Redesigning a minibinder against a DUF4912 protein

The target is a DUF4912 domain-containing protein from an Elusimicrobiota bacterium.

Target sequence: MGELTTGAVETGQEKLKSLETDSLVMLARNPASVFVFWQFNPHKAAAFRDGSYAPEIKIRLFYAEDKTPAGEAAFAWDSLKAYLKPPLEGRVYFAALYGVKPDGACEKLLDSNSVTLPVSSPLAAGSTYSSAEFMKKALP

Starting binder sequence: MEEIIKKLEELLERMKKEGSDELSIEALETIIKQVKQNGPDKDWLKIIVEDVKDIDPVFEELLDFLNN

Co-folded model of the target and the binder:
């Protein structure tokens, strides 16, 4: 039974596993929410399992225009999906995912694609400026 | 798997032709980009599609395709 656990085979495989990619994907769901989906490469997943990171990750939204924060929420690292509620419809957002070290330090691990949130009403979205201003740009 | 990407692109073209909601079109475009970058992980794709299927009937068709 000594050959049942031949670790030499696993050593080479572990180095090759570092080639898998991480991802953080954001999709618009409706004017008030986005989906987020994430995957960690095996190296990062191991860091969550062995306690190098706290079991909860943080996902922060940012306004794409000026990169200022638009909100943050925490999720279990292995939930792999969540919903977020951006504060403003019709804006472009991106997200970043953070691991939390045992001492409380946050480390950015992933960045998402950008997403434009839809509007519940075209007139409401255009209210950054008047509806007349929106109509002028649409009709020139 | 090229079959998955082909199916996704067929659905995207149909949605654009039929004038589907821009939200659904952008979602599918993003999904295609991710599949091309990371490979077609069926289990991961099912998780995404299960959540987005209420947005547009095309995602129910996609989910049925993935279950075969």
């Amino acid at each position: 039974m000594g050959e049942l656990t031949t670790g030499a085979v696993e050593t080479g495989q572990e180095k090759l596993k570092s080639l898998e990619t991480d991802s953080l994907v954001m999709l618009a769901r409706n004017p008030a929410s986005v989906f987020v989906f994430w995957q960690f490469n095996p190296h990062k997943a191991a860091a969550f399992r062995d306690g190098s990171y706290a079991p909860e990750i943080k996902i922060r939204l940012f306004y794409a225009e000026d990169k200022t924060p638009a909100g943050e929420a925490a999720f279990a690292w292995d939930s792999l999906k969540a919903y977020l509620k951006p504060p403003l419809e019709g804006r472009v957002y991106f997200a970043a995912l953070y691991g939390v070290k045992p001492d409380g330090a946050c480390e950015k691990l992933l960045d998402s694609n950008s997403v434009t949130l839809p509007v519940s009403s075209p007139l409401a979205a255009g209210s950054t400026y008047s509806s007349a201003e929106f109509m002028k740009k649409a009709l020139p | 798997m090229e079959e998955i990407i082909k199916k996704l692109e067929e659905l995207l073209e149909r949605m654009k032709k039929e004038g589907s909601d821009e939200l659904s079109i952008e979602a599918l475009e993003t999904i295609i980009k991710q599949v091309k970058q990371n490979g077609p992980d069926k289990d991961w794709l099912k998780i995404i599609v299960e959540d987005v299927k209420d947005i547009d009937p095309v995602f129910e068709e996609l989910l049925d395709f993935l279950n075969n």

All structures and binding effects here are predicted by computer rather than measured.

Problem: Is there any binding benefit from making L23R, Q34W, D41Q and I48N in the starting binder, our first parent?

Solution: None. The set is a large predicted liability. In the parent, Leu23 rests against target Ala28 and Pro118, and Ile48 against target Phe37. Polar replacements probably suit these nonpolar partners poorly, but the design cannot be placed reliably on the target, so its contacts are unknown.

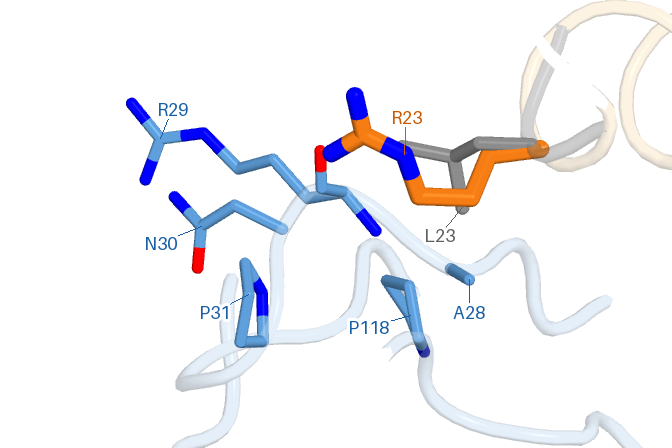
L23R overlaid on the parent's pose near target Ala28 and Pro118, with the old side chain gray, the new one orange and target residues blue. In every panel, a dashed line is a polar contact in that particular model; the discussion ignores those that don't recur across predictions.

Problem: Do T30R, Q34F, I47L and I55A help or hurt?

Solution: They hurt predicted binding. The parent's Thr30 meets target Leu27 and Asn113, and its Ile55 meets target Phe35. Arginine may be too bulky for the first site and alanine too short for the second, though there is no dependable pose to check.

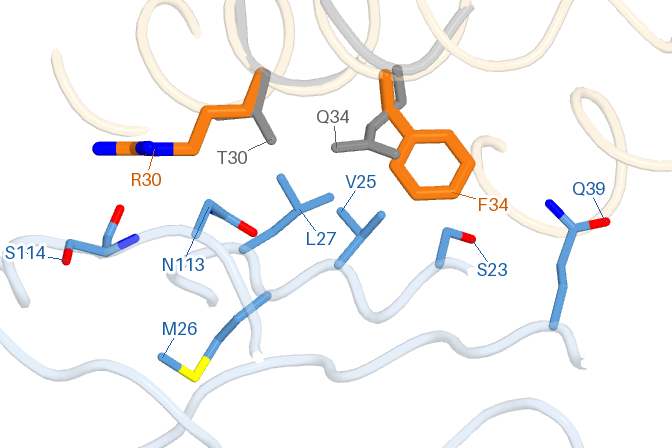
T30R and Q34F overlaid on the parent's pose near target Val25, Leu27 and Asn113.

Problem: Would T30F, I31R and V52A make the design bind any differently from the parent?

Solution: Yes, more weakly, by prediction. Its placement is again uncertain. The replacements could put bulk and charge beside target Leu27 while trimming binder Val52, which touches target Phe35 in the parent.

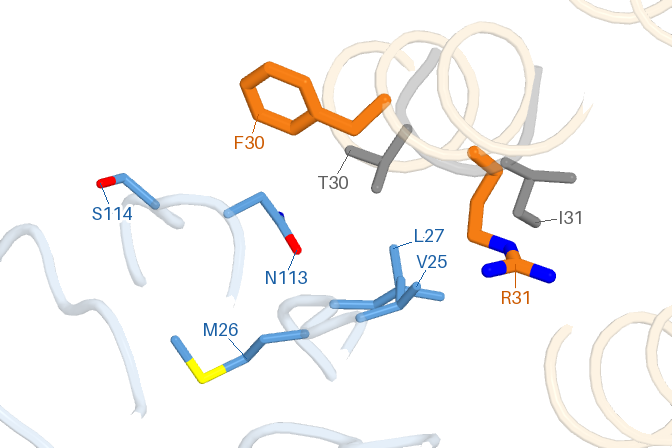
T30F and I31R overlaid on the parent's pose near target Leu27 and Asn113.

Problem: After D41E, I47L and I48V, does the binder attach better than before?

Solution: No, it is predicted to attach about as before, so the parent stays. Binder Leu47 settles against target Leu80 and Lys81, where isoleucine only grazed the surface, and binder Val48 still meets target Phe37. Binder position 41 remains peripheral. These conservative replacements seem to preserve the existing chemistry.

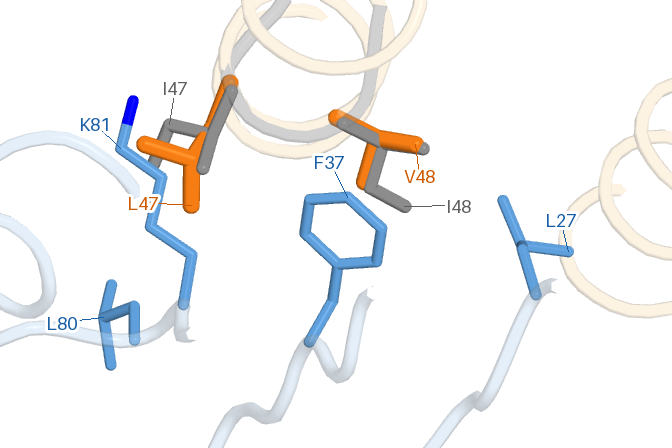
I47L and I48V near target Phe37, Leu80 and Lys81, with the parent overlaid on the new pose.

Problem: Would ordering the design with E26Q and W44F give me a better binder?

Solution: Yes, a better binder is predicted, and it becomes the parent. Binder Gln26 hydrogen-bonds to the backbone of target Thr116, a residue the glutamate hardly reached. Binder Phe44 keeps tryptophan's contacts with target Phe37, Trp38 and Gln39 and adds Ser23 and Val25, suggesting that the smaller ring seats better. Binder Asn38 also gains a hydrogen bond to target Ser23. Either replacement, or both, could be responsible.

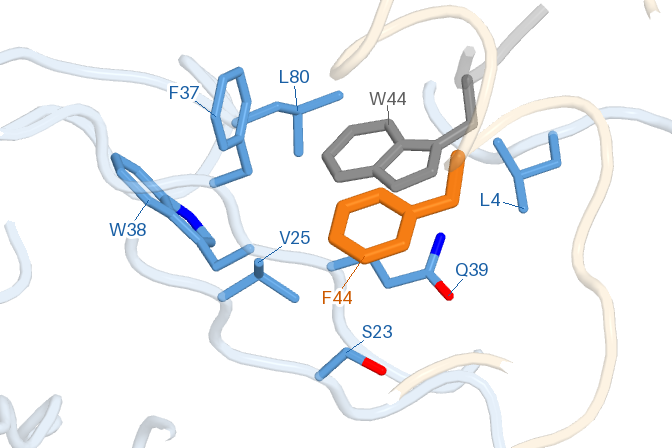
W44F among target Ser23, Val25, Phe37, Trp38 and Gln39.

Problem: Are A27H, F44T and D51Q bad news for binding?

Solution: Yes, the prediction is bad news. The binder adopts a different pose, with Thr44 touching target Leu19 instead of the patch phenylalanine covered. Neutral Gln51 lacks the salt bridge that binder Asp51 made with target Lys81. These losses apparently outweigh a new hydrogen bond from binder His27 to the backbone of target Ala28.

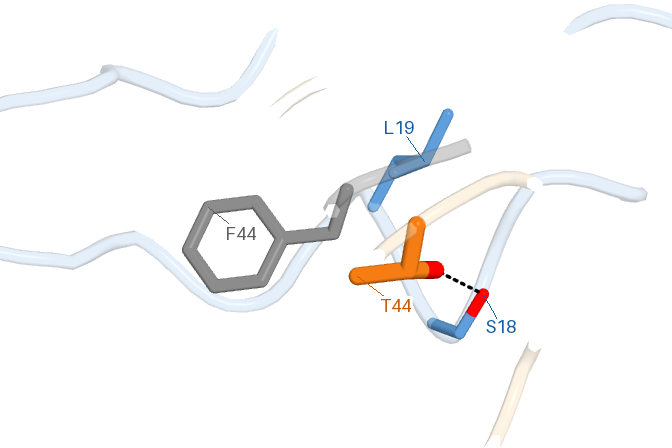
F44T near target Ser18 and Leu19, with the parent overlaid on the new pose.

Problem: Is there any binding benefit from A27N and D51E?

Solution: Yes, a predicted benefit, and both are carried forward. Binder Asn27 keeps alanine's contact with target Leu27 and adds a hydrogen bond to the backbone of target Ala28. Binder Glu51 retains the salt bridge to target Lys81 and the contact with Phe37, and its longer chain also reaches Phe35. Binder Ile31 now meets target Leu27 too. The gain plausibly comes from extending an interface whose existing contacts survive.

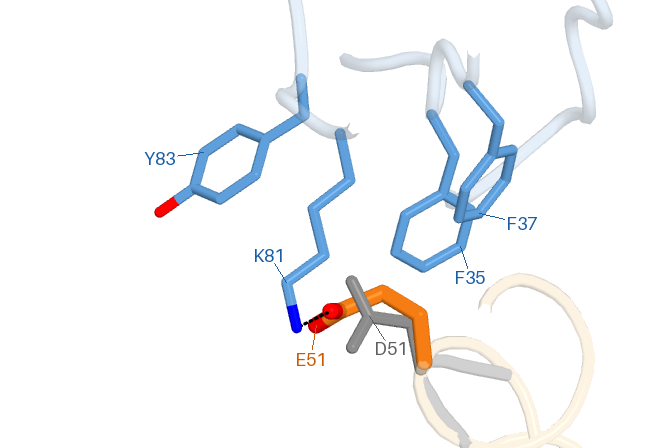
D51E beside target Phe35, Phe37, Lys81 and Tyr83.

Problem: Do Q26K, N38D and I48L help or hurt?

Solution: They hurt, according to the prediction. Binder Lys26 gives up glutamine's hydrogen bond to target Thr116 and finds no lasting partner. That is the likeliest cost, since binder Asp38 still bonds to target Ser23, and binder Leu48 touches target Val25 as well as Phe37.

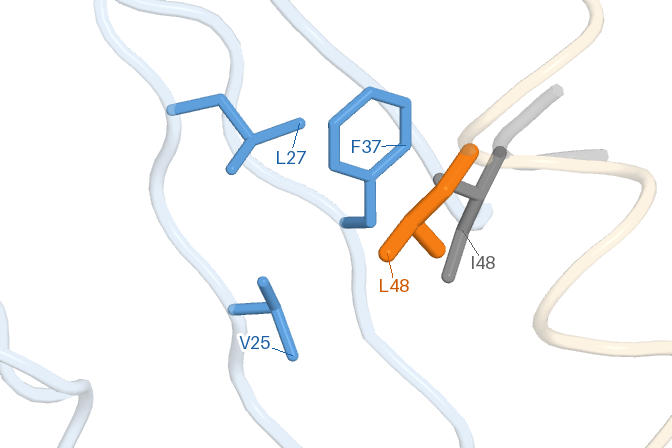
I48L beside target Val25, Leu27 and Phe37.

Problem: Would F44E and I48L leave the design binding any differently from the parent?

Solution: Yes, it is expected to bind more weakly. Of phenylalanine's partners, binder Glu44 keeps only target Phe37, and a charged group probably substitutes poorly for a ring on this largely nonpolar patch. Binder Leu48 adds target Leu27, but the pose shifts and binder Thr30 and Ile31 lose target Asn113 and Leu27, respectively.

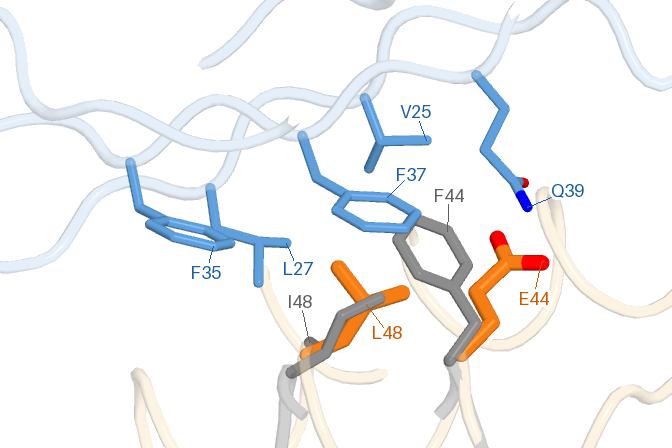
F44E and I48L near target Val25, Leu27 and Phe37, with the parent overlaid on the new pose.

Problem: Does the binder attach better after Q34M and F44N?

Solution: No, it is modelled as attaching less well. Binder Met34 stays on target Val25 but loses glutamine's hydrogen bond to target Ser23. Binder Asn44 touches target Phe37 and bonds to Gln39, which seems too little to replace the ring's broad coverage. The binder also moves, loosening the packing around its Glu51.

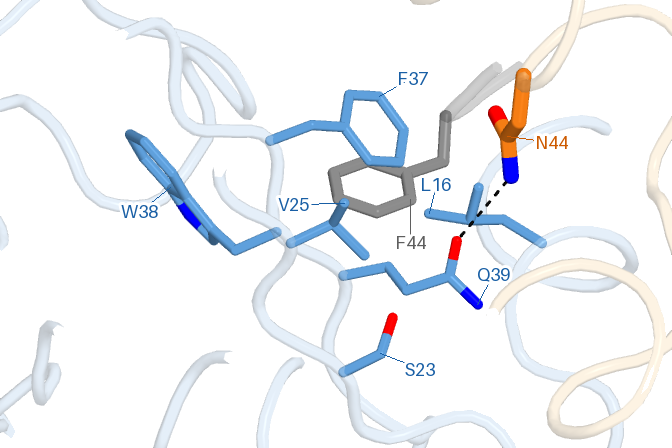
F44N among target Val25, Phe37, Trp38 and Gln39.

Problem: Would ordering Q26A, I31T, F44Y and I47E give me a better binder than I have now?

Solution: No, a far worse one is predicted, with no trustworthy pose to explain it. Alanine cannot reproduce binder Gln26's side-chain hydrogen bond. The other replacements add polarity where the parent faces target Leu27, Phe37 and Leu80, which may weaken hydrophobic packing.

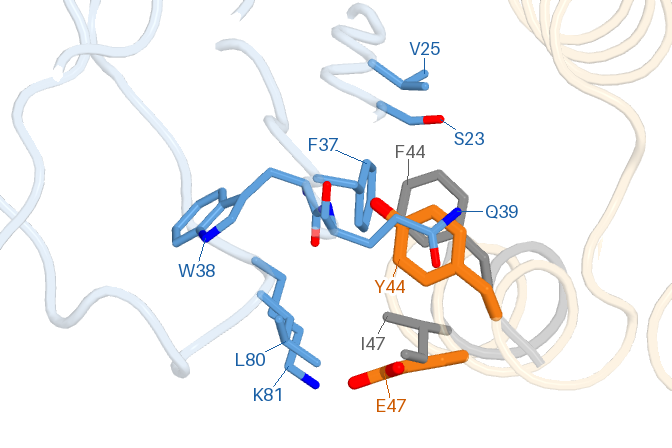
F44Y and I47E overlaid on the parent's pose near target Phe37, Leu80 and Lys81.

Problem: May I ask whether N27L, Q34M, F44W and I48V are bad news for binding?

Solution: Yes, very bad news for predicted binding. Binder Leu27 and Met34 lose the parent's hydrogen bonds to target Ala28 and Ser23. Binder Trp44, though larger than phenylalanine, reaches only target Phe37 and Gln39. Binder Val48 holds its contact, but the pose shifts and packing is lost elsewhere. Missing hydrogen bonds and a poorer ring fit may both contribute.

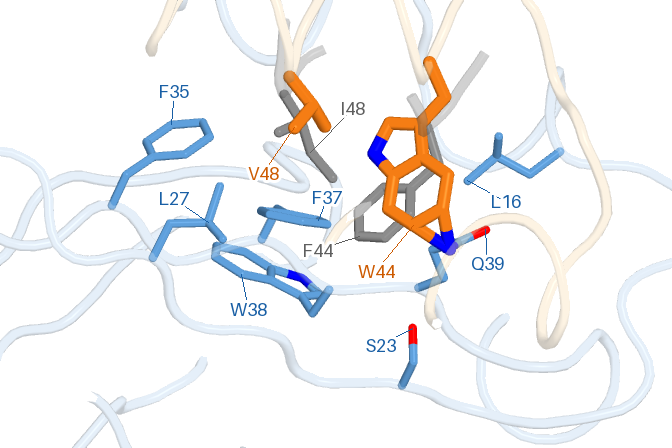
F44W and I48V near target Phe35, Phe37, Trp38 and Gln39.

Problem: Is there any binding benefit from T30I, I47L and F65V?

Solution: Yes, a predicted benefit, making this the new parent. Binder Ile30 keeps threonine's contacts with target Leu27 and Asn113 and adds Val115, a natural partner for a nonpolar side chain. Binder Leu47 lies against target Phe37, Leu80 and Lys81, which isoleucine only brushed, while binder Val65 stays off the interface. Closer packing is a plausible cause, although I47L also appeared in earlier designs that brought no gain.

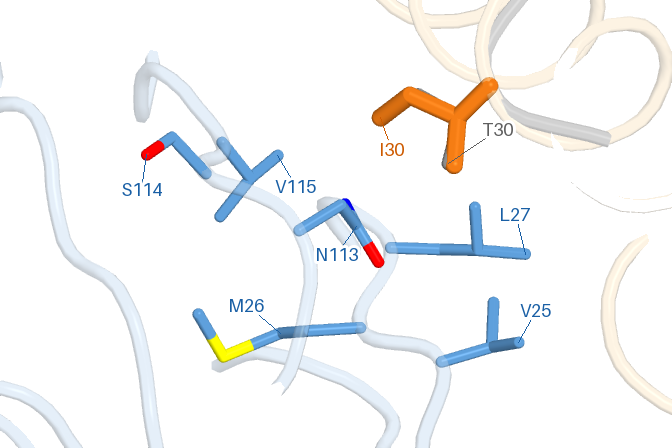
T30I beside target Leu27, Asn113 and Val115.

Problem: Do N38D and V52P help or hurt?

Solution: They hurt predicted binding badly. Binder Asp38 preserves the hydrogen bond to target Ser23, but binder Pro52 only skims target Phe35, where valine sat snugly, and the pose shifts. Proline lacks the backbone hydrogen a helix uses for bonding, so it may distort the binder's third helix.

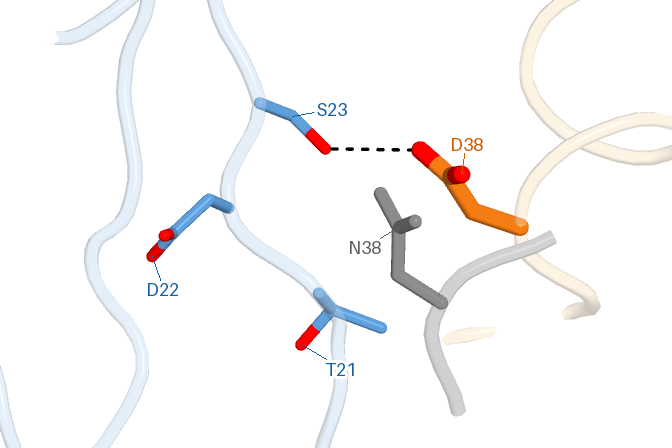
N38D beside target Thr21, Asp22 and Ser23.

Problem: Would N27K, D41Q and L47Y make the design bind any differently?

Solution: Yes, the computed binding is weaker. Binder Gln41 gains hydrogen bonds to target Ser23 and Gln39, and binder Tyr47 bonds to the backbone of target Ser79. However, binder Lys27 loses asparagine's bond to target Ala28, and binder Leu23, Ile30 and Ile31 all lose some packing. The close fit of the second helix may matter more than the added bonds.

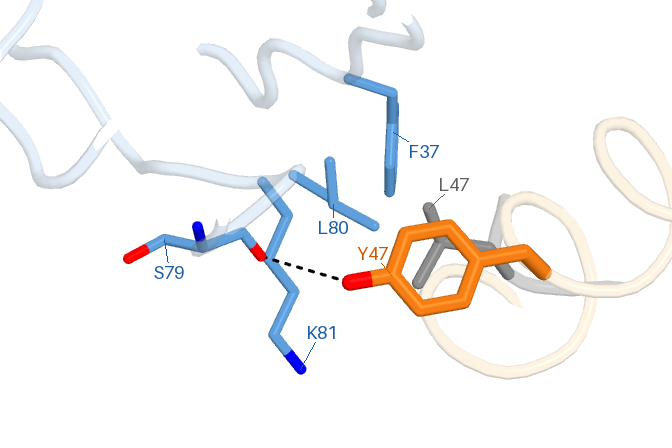
L47Y beside target Phe37, Ser79, Leu80 and Lys81.

Problem: After E3P, Q34H, V52I and N68Q, does the binder attach better than before?

Solution: Yes, it is predicted to attach better, and all four replacements join the parent. The contacts do not explain why. Binder His34 and Ile52 touch target Val25 and Phe35 as their predecessors did, and binder positions 3 and 68 have no stable target partner. The hydrogen bonds from binder positions 34 and 38 to target Ser23 actually disappear.

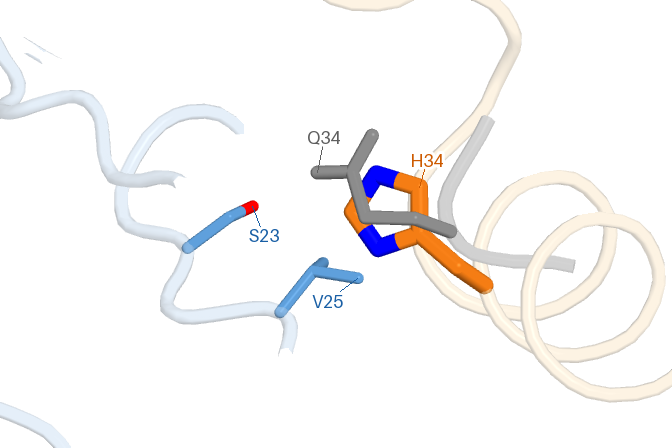
Q34H beside target Ser23 and Val25.

Problem: Would ordering L47K, E51K and D54W give me a better binder?

Solution: No, a much worse binder is expected. The parent's Glu51 forms a salt bridge with target Lys81 and a hydrogen bond with target Tyr83, and lysine loses both. Binder Lys47 leaves the surface, so both new positive charges may be repelled by target Lys81. Binder Trp54 finds target Arg29, but the pose shifts and binder Phe44 loses much of its patch.

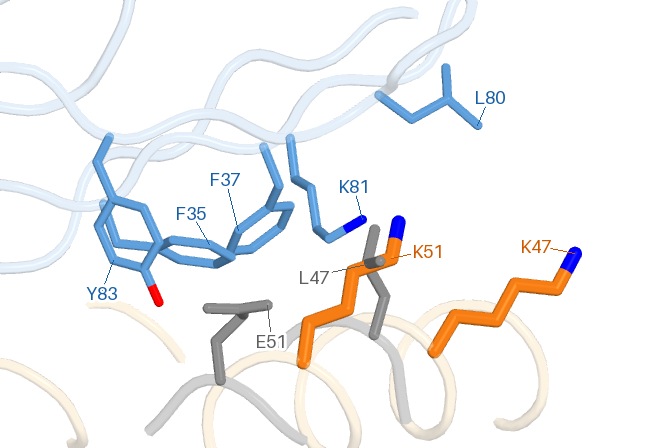
E51K and L47K near target Leu80, Lys81 and Tyr83.

Problem: Are D21I, H34K, F44L and E51Q bad news for binding?

Solution: Yes, predicted binding falls sharply. Binder Leu44 merely grazes target Gln39, and binder Gln51 loses the bonds to target Lys81 and Tyr83. In the shifted pose, binder Ile21 picks up target Ser130 and binder Lys34 keeps target Val25, apparently small compensation for losing both the ring and the negative charge.

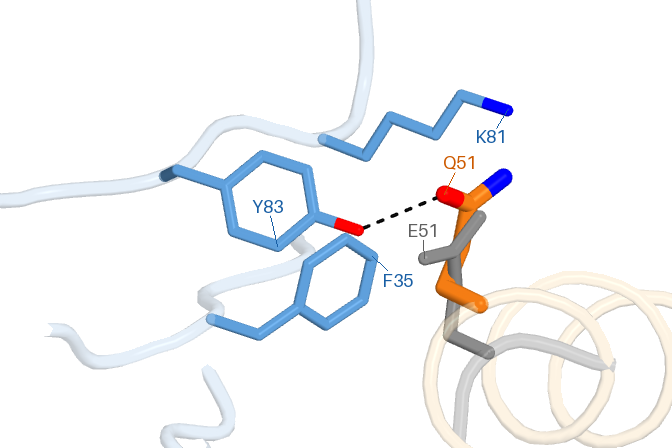
E51Q near target Phe35, Lys81 and Tyr83, with the parent overlaid on the new pose.

Problem: Is there any binding benefit from L23I and K36I?

Solution: None. The pair is a predicted liability. Binder Ile23 touches target Ala28 and Pro118 just as leucine did, binder position 36 remains off the interface, and binder Ile52 even gains target Leu27. The contacts leave this decline unexplained.

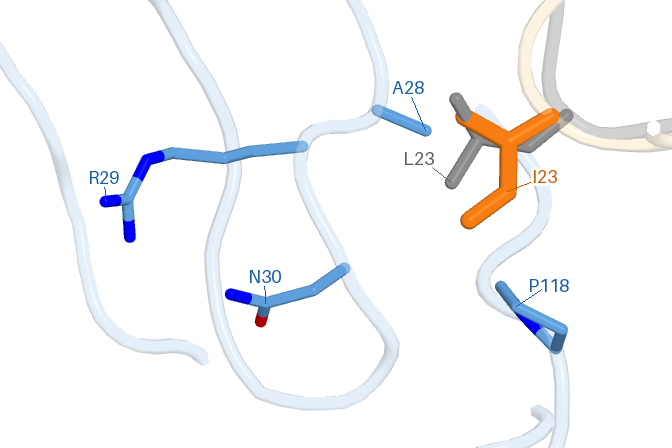
L23I beside target Ala28 and Pro118.

The best design is the last parent, carrying E3P, E26Q, A27N, T30I, Q34H, W44F, I47L, D51E, V52I, F65V and N68Q. It has a confidently modelled interface and is predicted to bind far better than the start.

Final binder sequence: MEPIIKKLEELLERMKKEGSDELSIQNLEIIIKHVKQNGPDKDFLKLIVEEIKDIDPVFEELLDVLNQ

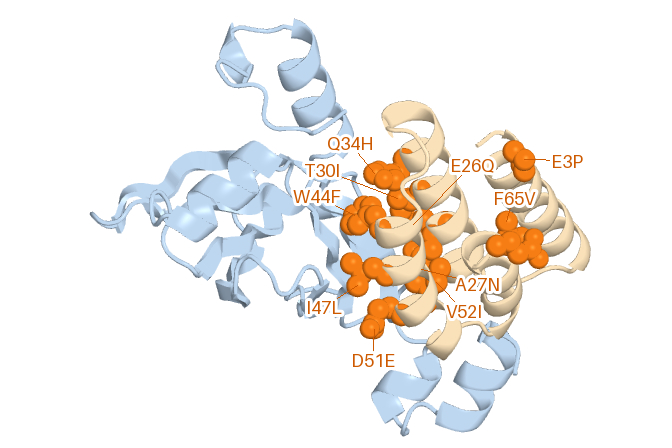
The whole final complex, with the target pale blue, the binder pale orange and side chains that differ from the start as orange spheres.

So what does this target want? The predictions favor two helices laying nonpolar side chains across its strands, supported by well-placed polar groups. Because replacements always came in sets, each position's preference is an inference.

On the binder's second helix, they favor Leu23 against target Ala28 and Pro118, isoleucines at 30 and 31 over target Leu27, and His34 against target Val25. Neutral amides suit binder positions 26 and 27, where glutamine and asparagine bond to the target backbone at Thr116 and Ala28.

On the third helix, they favor Phe44 spanning the patch around target Val25 and Phe37, and Glu51 paired with target Lys81 and Tyr83. Aliphatic side chains complete that face, with binder Leu47 and Ile48 on target Phe37, and binder Ile52 and Ile55 on target Phe35.

The predictions argue against replacing binder Phe44, removing the negative charge at 51, putting lysines near target Lys81, placing proline within the third helix, or giving up the hydrogen bonds to the target's backbone.